Biochemist: The target is the archaeal large ribosomal subunit protein uL24: MTRPGKSRKMAHEAPNHRKSDAVRATLSPELRERVRSRSVRVRKNDSVRVLRGEFKGVEGKVTKVLTDVGRITIEGVTREKIAGGTVPVKIHVSNVMVNNLNLDDKWRRQVLEKTS

The starting design is a 74-residue minibinder: SRLRRAFRRFKRRYAGAPPFKNLYNVLRNMFERRGMRRPAEEAERLYRKYRGVEDPKEQIRLFIEEIERYVKSQ

The predicted pose of the binder on its target:
């Protein structure tokens, strides 16, 4: 018999912590075969494609990763504020696919090769 | 019209900023999400027409000019 009272939702102080799923995005089919994984933690300078939503089809390099909220910004993807000026568009990683990996970091390269 | 208002809002927010491909995708998505199938098809036709133009500023100018003409004719 299950104990519903003990299965109540996780602690309410789930502040900024590095969950593996918070910034993981799907890999393109080509990349999945090379690294033998379906997803990766997105890094700055990865190239991504937006899969759905207002920005579907938009492509570019990742400029910032917002791990707290699971979002990224993409180079050259901004919108104008009503008051003037521009702001980067924040896009949730669940809506993007990585199509080129930044392998400048040798630690990342080693990790990706071990999981493949 | 509903189409003209949607296009005017798009122009205010995006027409001067993103690369041509990204600009097109935002406009096409806006039309599709609002059920504006024919405007979305026209945007795609015009994107294909101008994607070979080498000057990015001219590319965007020609695209916006022509899609606006289409929008106003509806």
């Amino acid at each position: 018999m299950t104990r519903p009272g003990k299965s109540r939702k996780m602690a309410h102080e789930a502040p900024n912590h590095r969950k593996s799923d918070a910034v993981r995005a799907t890999l393109s089919p080509e990349l999945r075969e090379r690294v033998r994984s379906r997803s990766v933690r997105v890094r700055k300078n990865d190239s991504v494609r937006v899969l759905r939503g207002e920005f579907k089809g938009v492509e570019g390099k990742v400029t910032k990763v917002l791990t707290d909220v699971g979002r990224i910004t993409i180079e050259g993807v901004t919108r104008e504020k009503i008051a003037g000026g521009t702001v980067p568009v924040k896009i949730h990683v669940s809506n993007v696919m990585v199509n080129n990996l930044n392998l400048d970091d040798k630690w990342r390269r080693q990790v990706l090769e071990k999981t493949s | 019209s509903r189409l003209r208002r949607a296009f005017r809002r798009f122009k205010r927010r995006y027409a001067g900023a993103p690369p041509f491909k990204n600009l097109y995708n935002v406009l096409r998505n806006m039309f599709e999400r609002r059920g504006m199938r024919r405007p979305a098809e026209e945007a795609e036709r015009l994107y294909r027409k101008y994607r070979g133009v080498e000057d990015p500023k001219e590319q965007i100018r020609l695209f916006i000019e022509e899609i606006e003409r289409y929008v106003k004719s509806q």

Where does it sit on the target?

Structural biologist: Mainly across two stretches of loop and strand, G53 to V58 and G76 to E80. There the target offers hydrophobic F55, V58 and V77, charged residues such as E54 and R79, and exposed backbone. Every structure and binding change we discuss is a computational prediction, not a measurement.

Biochemist: Does K21S+N29H make the starting binder stickier?

Structural biologist: No, it is predicted to be less sticky. In the binder's second helix, K21 forms a salt bridge with target E59, while N29 hydrogen-bonds to the backbone of target E54 and K56. The variant has no reliable placement, and either substitution could be responsible.

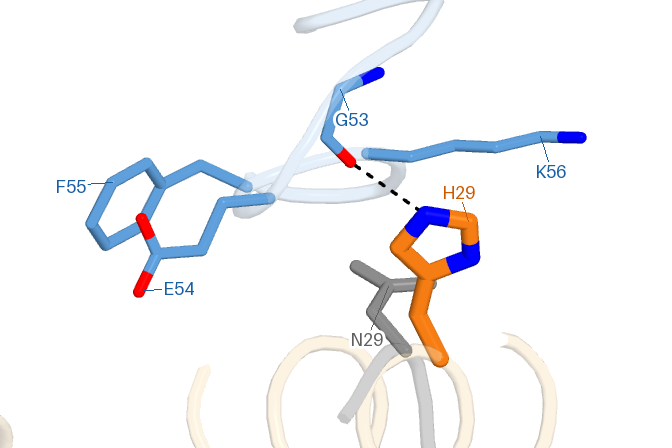
N29H beside target G53 to K56, with the old side chain gray, the new one orange and target residues blue. The close-ups each come from a single predicted structure, whose polar contacts are dashed; the description keeps to bonds found in a majority of the models.

Biochemist: Would Y14G+V26A hurt the starting binder's grip?

Structural biologist: Yes, predicted binding weakens greatly. Binder Y14, in the first helix, and V26, in the second, both rest against target F55, and Y14 also hydrogen-bonds to target E54. Shrinking both probably leaves F55 uncovered, though the variant's position is too uncertain to confirm that.

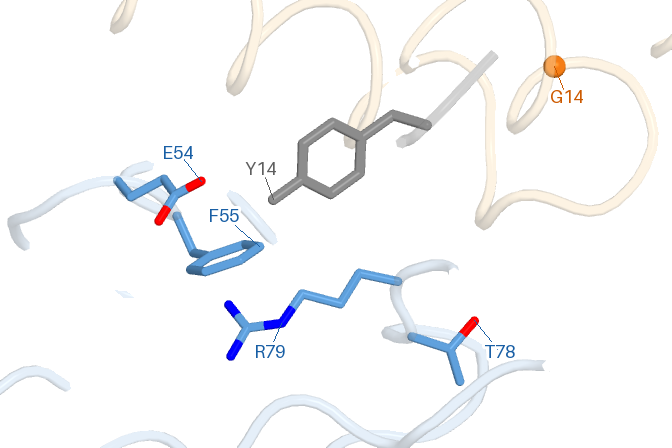
Y14G laid onto the earlier design's pose, near target E54, F55, T78 and R79.

Biochemist: Would P18L be a gain or a loss for binding?

Structural biologist: A large predicted gain, making this the best design so far. Proline in this binder loop only grazes target G76, whereas leucine lies against V77. Binder A17 also gains a backbone hydrogen bond to target T78 and contact with T78 and R79, and a close approach between the positive charges of binder R13 and target R79 disappears. Leucine seems to provide a hydrophobic anchor that settles the loop.

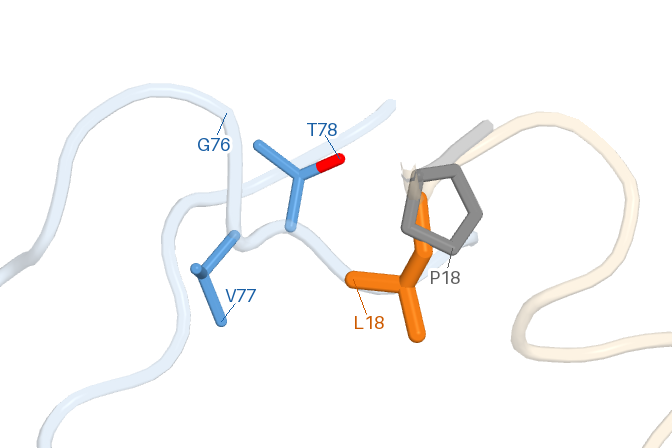
P18L beside target G76, V77 and T78.

Biochemist: With L18 kept, does N22R make the binder stickier?

Structural biologist: No, far less sticky in the model. Binder N22, in the second helix, sits against target V58, and with arginine no dependable arrangement emerges. The long, positive side chain may not suit that space.

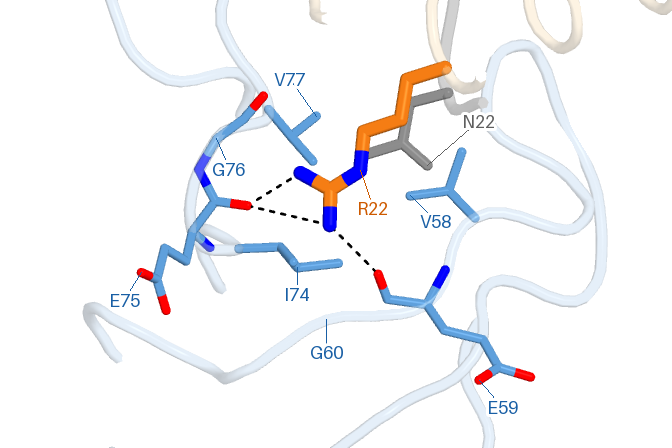
N22R among target V58 to G60 and I74 to V77.

Biochemist: Would R13H+L18R hurt its grip?

Structural biologist: Yes, binding is expected to weaken sharply. Binder R13, in the first helix, lies against target R79 and shares a backbone hydrogen bond with E80, while histidine only skims the surface. Binder R18 trades the V77 contact for a salt bridge with target E59, and the hydrogen bonds from binder Y14 and A17 vanish. The new bridge apparently cannot repay those combined losses.

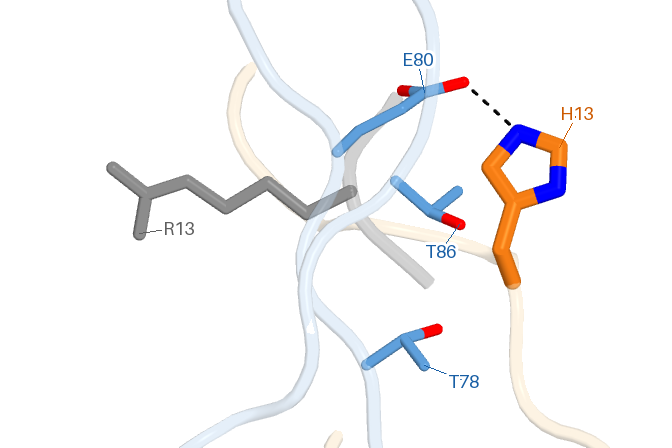
R13H near target T78, E80 and T86, with the old binder laid onto the new pose.

Biochemist: Is N29Q a gain or a loss?

Structural biologist: A large computed loss, with no trustworthy bound structure. Glutamine keeps the amide that binder N29 presents to the backbone of target E54 and K56, but adds a methylene group. Hydrogen bonds depend on distance and angle, so the extra length probably spoils the fit.

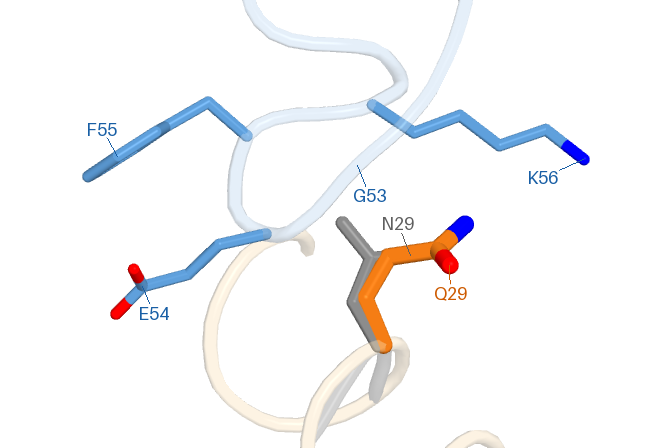
N29Q laid onto the earlier design's pose, beside target G53 to K56.

Biochemist: Does N29A make it stickier?

Structural biologist: No, the prediction is less sticky. Alanine cannot make asparagine's side-chain hydrogen bonds and only brushes target G53, E54 and K56, although binder R33 now leans on E54. The loss is milder than with glutamine, suggesting that a gap here costs less than an oversized side chain.

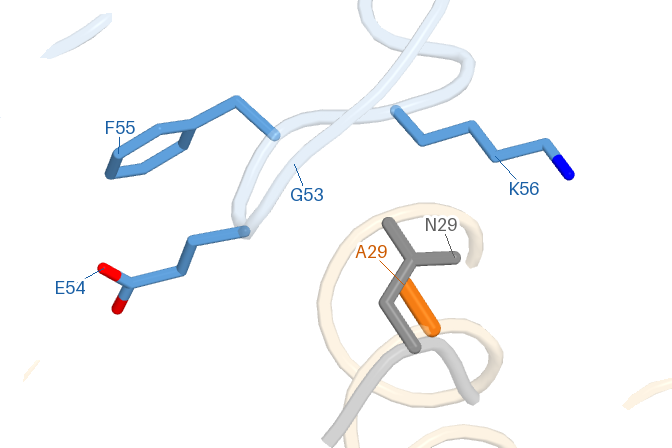
N29A beside target G53, E54, F55 and K56.

Biochemist: Would N29R loosen the binder's hold?

Structural biologist: Yes, severely, according to the model, which cannot place this variant reliably. Arginine can donate hydrogen bonds and might seem a partner for target E54, but it is probably too long to meet the backbone as asparagine does.

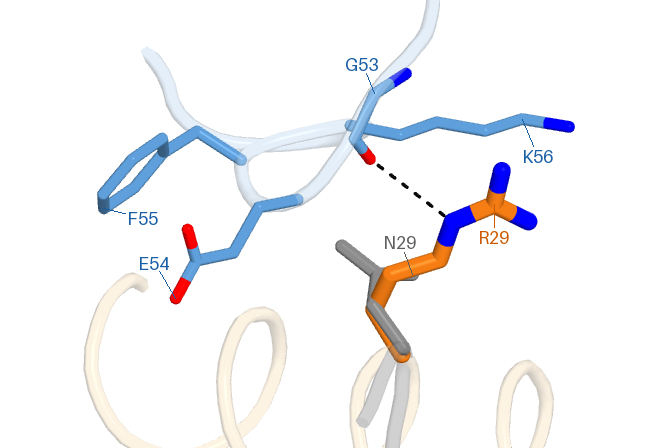
N29R next to target G53 to K56.

Biochemist: Would V26L be a gain or a loss?

Structural biologist: A large predicted loss. Binder V26 fits against target F55, and with leucine the docking becomes uncertain. Both are hydrophobic, so leucine's extra bulk or different branching is the likely problem.

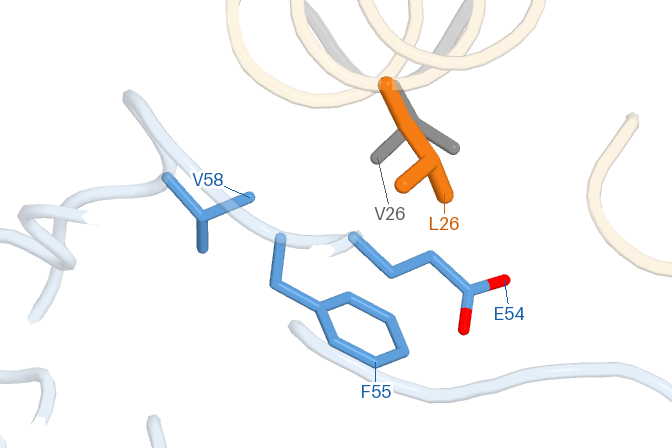
V26L near target E54, F55 and V58.

Biochemist: Does L18P+E42Y make the binder stickier?

Structural biologist: No, it is computed to be much less sticky. Restoring proline gives up the contact with target V77, and binder A17 loses its hold on target T78. Binder position 42, in the third helix, makes no lasting contact with either side chain. Given the effect of P18L alone, proline is the likelier cause.

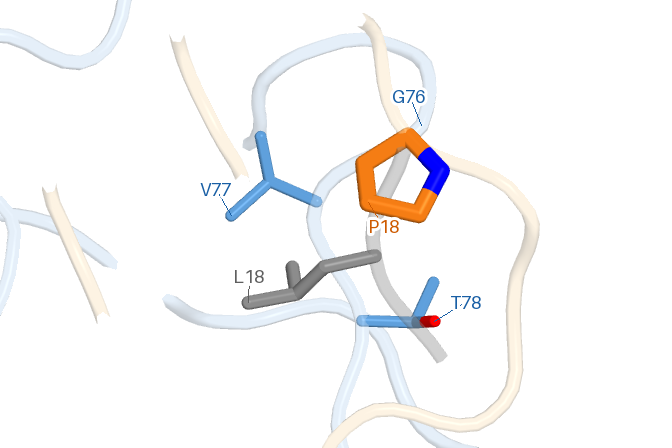
L18P beside target G76, V77 and T78.

Biochemist: Would R12Q hurt its grip?

Structural biologist: No, predicted binding holds about steady. At this position in the binder's first helix, arginine and glutamine alike only graze target E80 and I82, so the charge seems to matter little. The substitution is not carried forward.

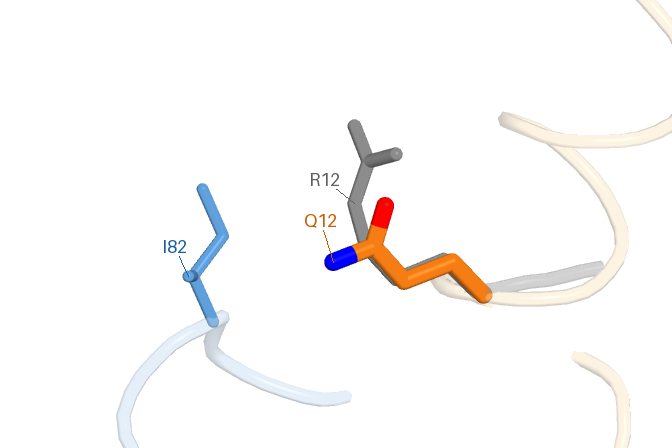
R12Q near target I82.

Biochemist: Is R13S+L18F a gain or a loss?

Structural biologist: A large loss in the model. Binder S13 keeps the backbone hydrogen bond with target E80 but loses arginine's contact with R79. Binder F18 covers target G76 and V77, yet A17 lets go of target T78 and R79. The larger ring may displace the loop, although the two substitutions cannot be separated here.

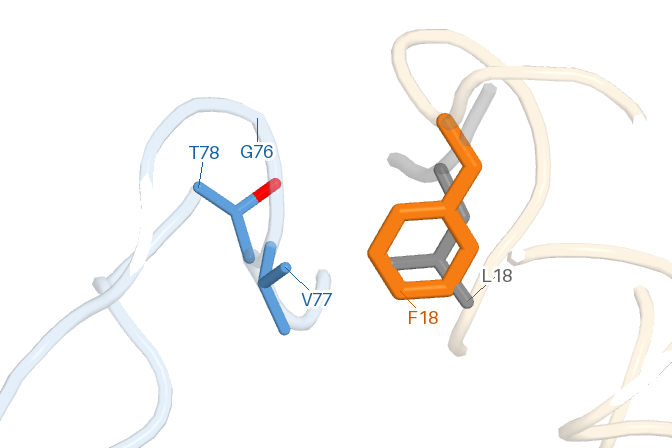
L18F against target G76, V77 and T78.

Biochemist: Does N22D make it stickier?

Structural biologist: Yes, it is predicted to be stickier, and N22D joins P18L in the best design so far. Aspartate is about the size of asparagine and rests on target V58 just as it does. The only new contact brings binder R13 near the like charge of target R79, so the contacts do not explain the gain.

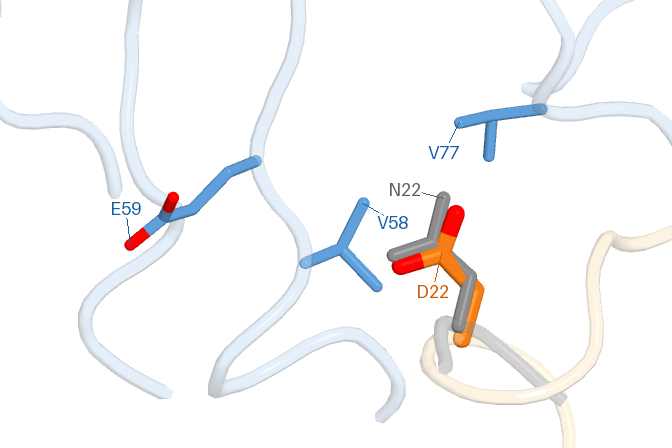
N22D near target V58, E59 and V77.

Biochemist: Would adding N25I+K72N hurt that design's grip?

Structural biologist: No, modelled binding improves, and both substitutions are carried forward. In the binder's second helix, N25 touches target G57 and hydrogen-bonds to its backbone. Isoleucine gives up that bond but spreads over G57 and V58. Target E54 also gains packing from binder Y14 while losing it from N29. Binder position 72, in the fourth helix, has no persistent contact before or after. Wider hydrophobic coverage is a plausible reason, but no variant isolates it.

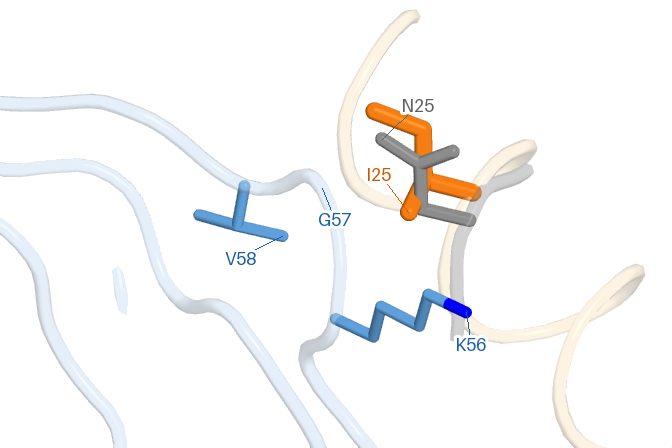
N25I beside target K56, G57 and V58.

Biochemist: From there, would D22L+I25V be a gain or a loss?

Structural biologist: A large predicted loss. Binder L22 meets target F55 and V77 instead of V58, while V25 keeps V58 but exchanges G57 for F55. Binder A17 and L18 gain contacts, but Y14 comes off target F55 and R79, and binder R13 loses its backbone bond to target E80. The new hydrophobic contacts seem to come at the price of a better arrangement.

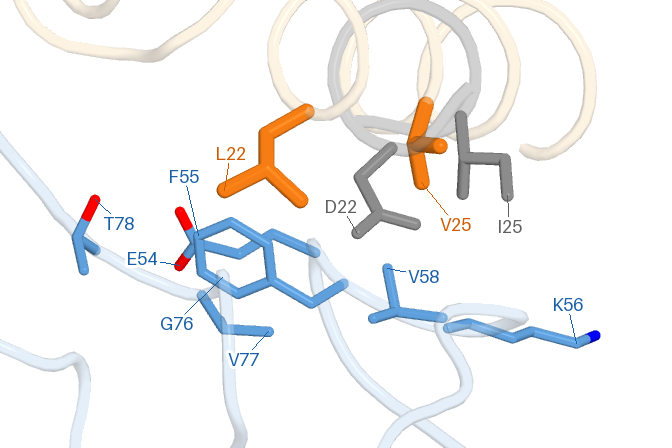
D22L and I25V among target E54 to K56, V58 and G76 to T78.

Biochemist: Does N29W make the best design so far stickier?

Structural biologist: No, it is expected to be far less sticky, and its placement is unresolved. Tryptophan's bulky rings probably cannot fit where binder N29 reaches the backbone of target E54 and K56.

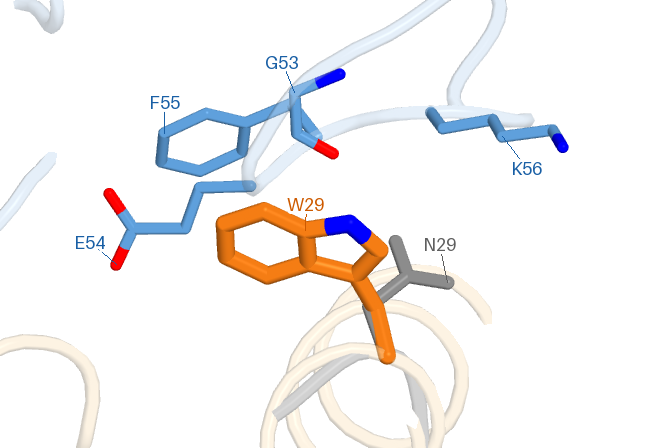
N29W laid onto the earlier design's pose, near target G53 to K56.

Biochemist: Would N29E weaken its hold?

Structural biologist: Yes, computed binding falls steeply, with no convincing bound arrangement. Glutamate is longer than asparagine and lacks its amide hydrogens for bonding to the target backbone. It may also be repelled by target E54.

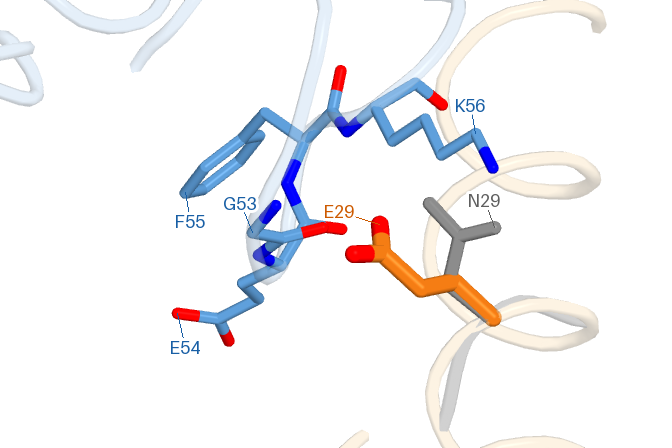
N29E laid onto the earlier design's pose, next to target G53 to K56.

Biochemist: Is L18Y+R33H a gain or a loss?

Structural biologist: A large modelled loss. Binder L18 sits on target V77, whereas R33, in the second helix, only brushes target G53 and E54. Tyrosine may be too bulky for the loop, but without a reliable structure or separate variants, the cause stays open.

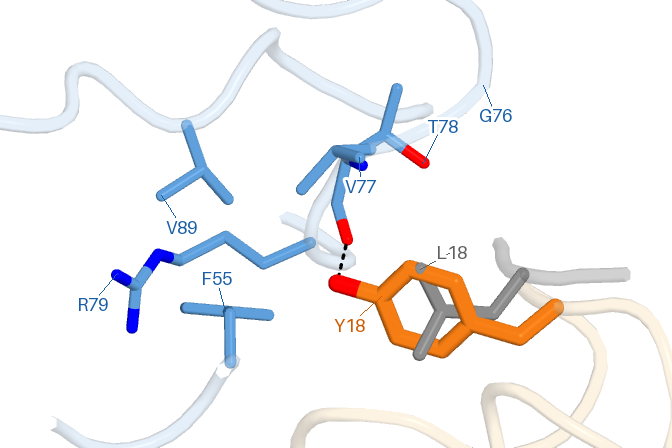
L18Y among target F55, G76 to R79 and V89.

Biochemist: Does Y14M+P19L make it stickier?

Structural biologist: No, the prediction is much less sticky. Binder M14 still touches target F55, but loses tyrosine's hydrogen bond to E54 and its packing against E54 and R79. Binder loop position 19 only skims target G76 either way. That points toward the missing ring and hydroxyl, though replacing proline could also loosen the loop.

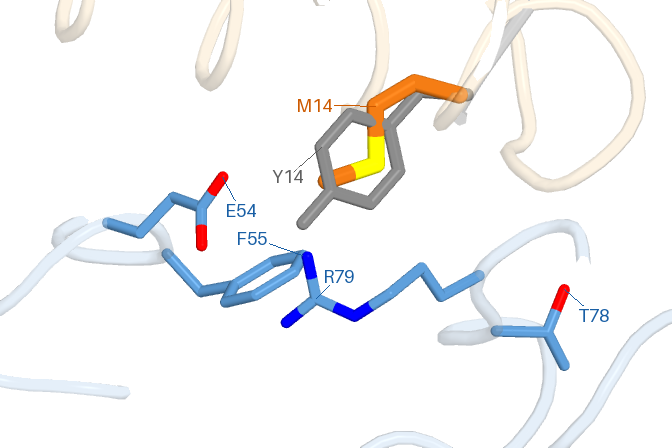
Y14M near target E54, F55, T78 and R79.

Biochemist: Which design comes out best overall?

Structural biologist: The one carrying P18L+N22D+N25I+K72N. It is predicted to bind far better than the start, and its interface is modelled with confidence.

Its sequence is: SRLRRAFRRFKRRYAGALPFKDLYIVLRNMFERRGMRRPAEEAERLYRKYRGVEDPKEQIRLFIEEIERYVNSQ

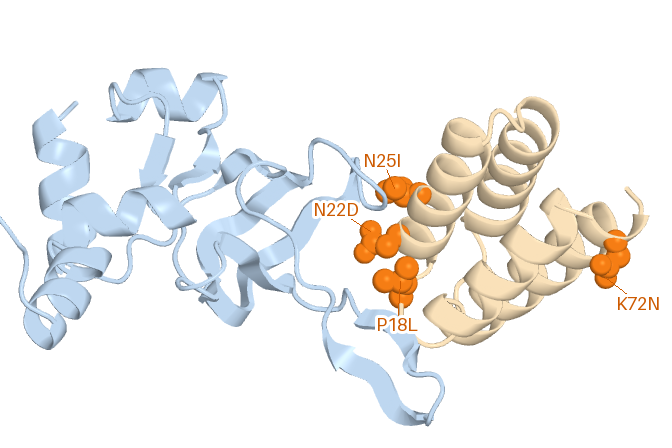
The final complex, with the target pale blue, the binder pale orange and the side chains that differ from the start as orange spheres.

Biochemist: So what does this target want from a binder?

Structural biologist: The predictions favor closely fitted hydrophobic side chains alongside hydrogen bonds to the target's backbone. In the binder's loop, that means leucine at 18 on target V77, with A17 against target T78 and R79. In the first helix, they favor tyrosine at 14, spanning target E54, F55 and R79, while binder R13 pairs its backbone with target E80. In the second helix, they favor aspartate at 22 on target V58, isoleucine at 25 over G57 and V58, compact valine at 26 on F55, and asparagine at 29 for the backbone of E54 and K56. The evidence for binder positions 13, 14 and 25 is less direct, because each changes only alongside another substitution.

The predictions argue against replacing binder N29, even with glutamine, enlarging V26, or putting arginine at 22 or proline at 18. Variants with a charged or aromatic residue at 18 also fare badly, though each carries a second substitution. At this site, size and shape appear to matter as much as chemical class, and a new contact is unlikely to help if it dislodges those around it.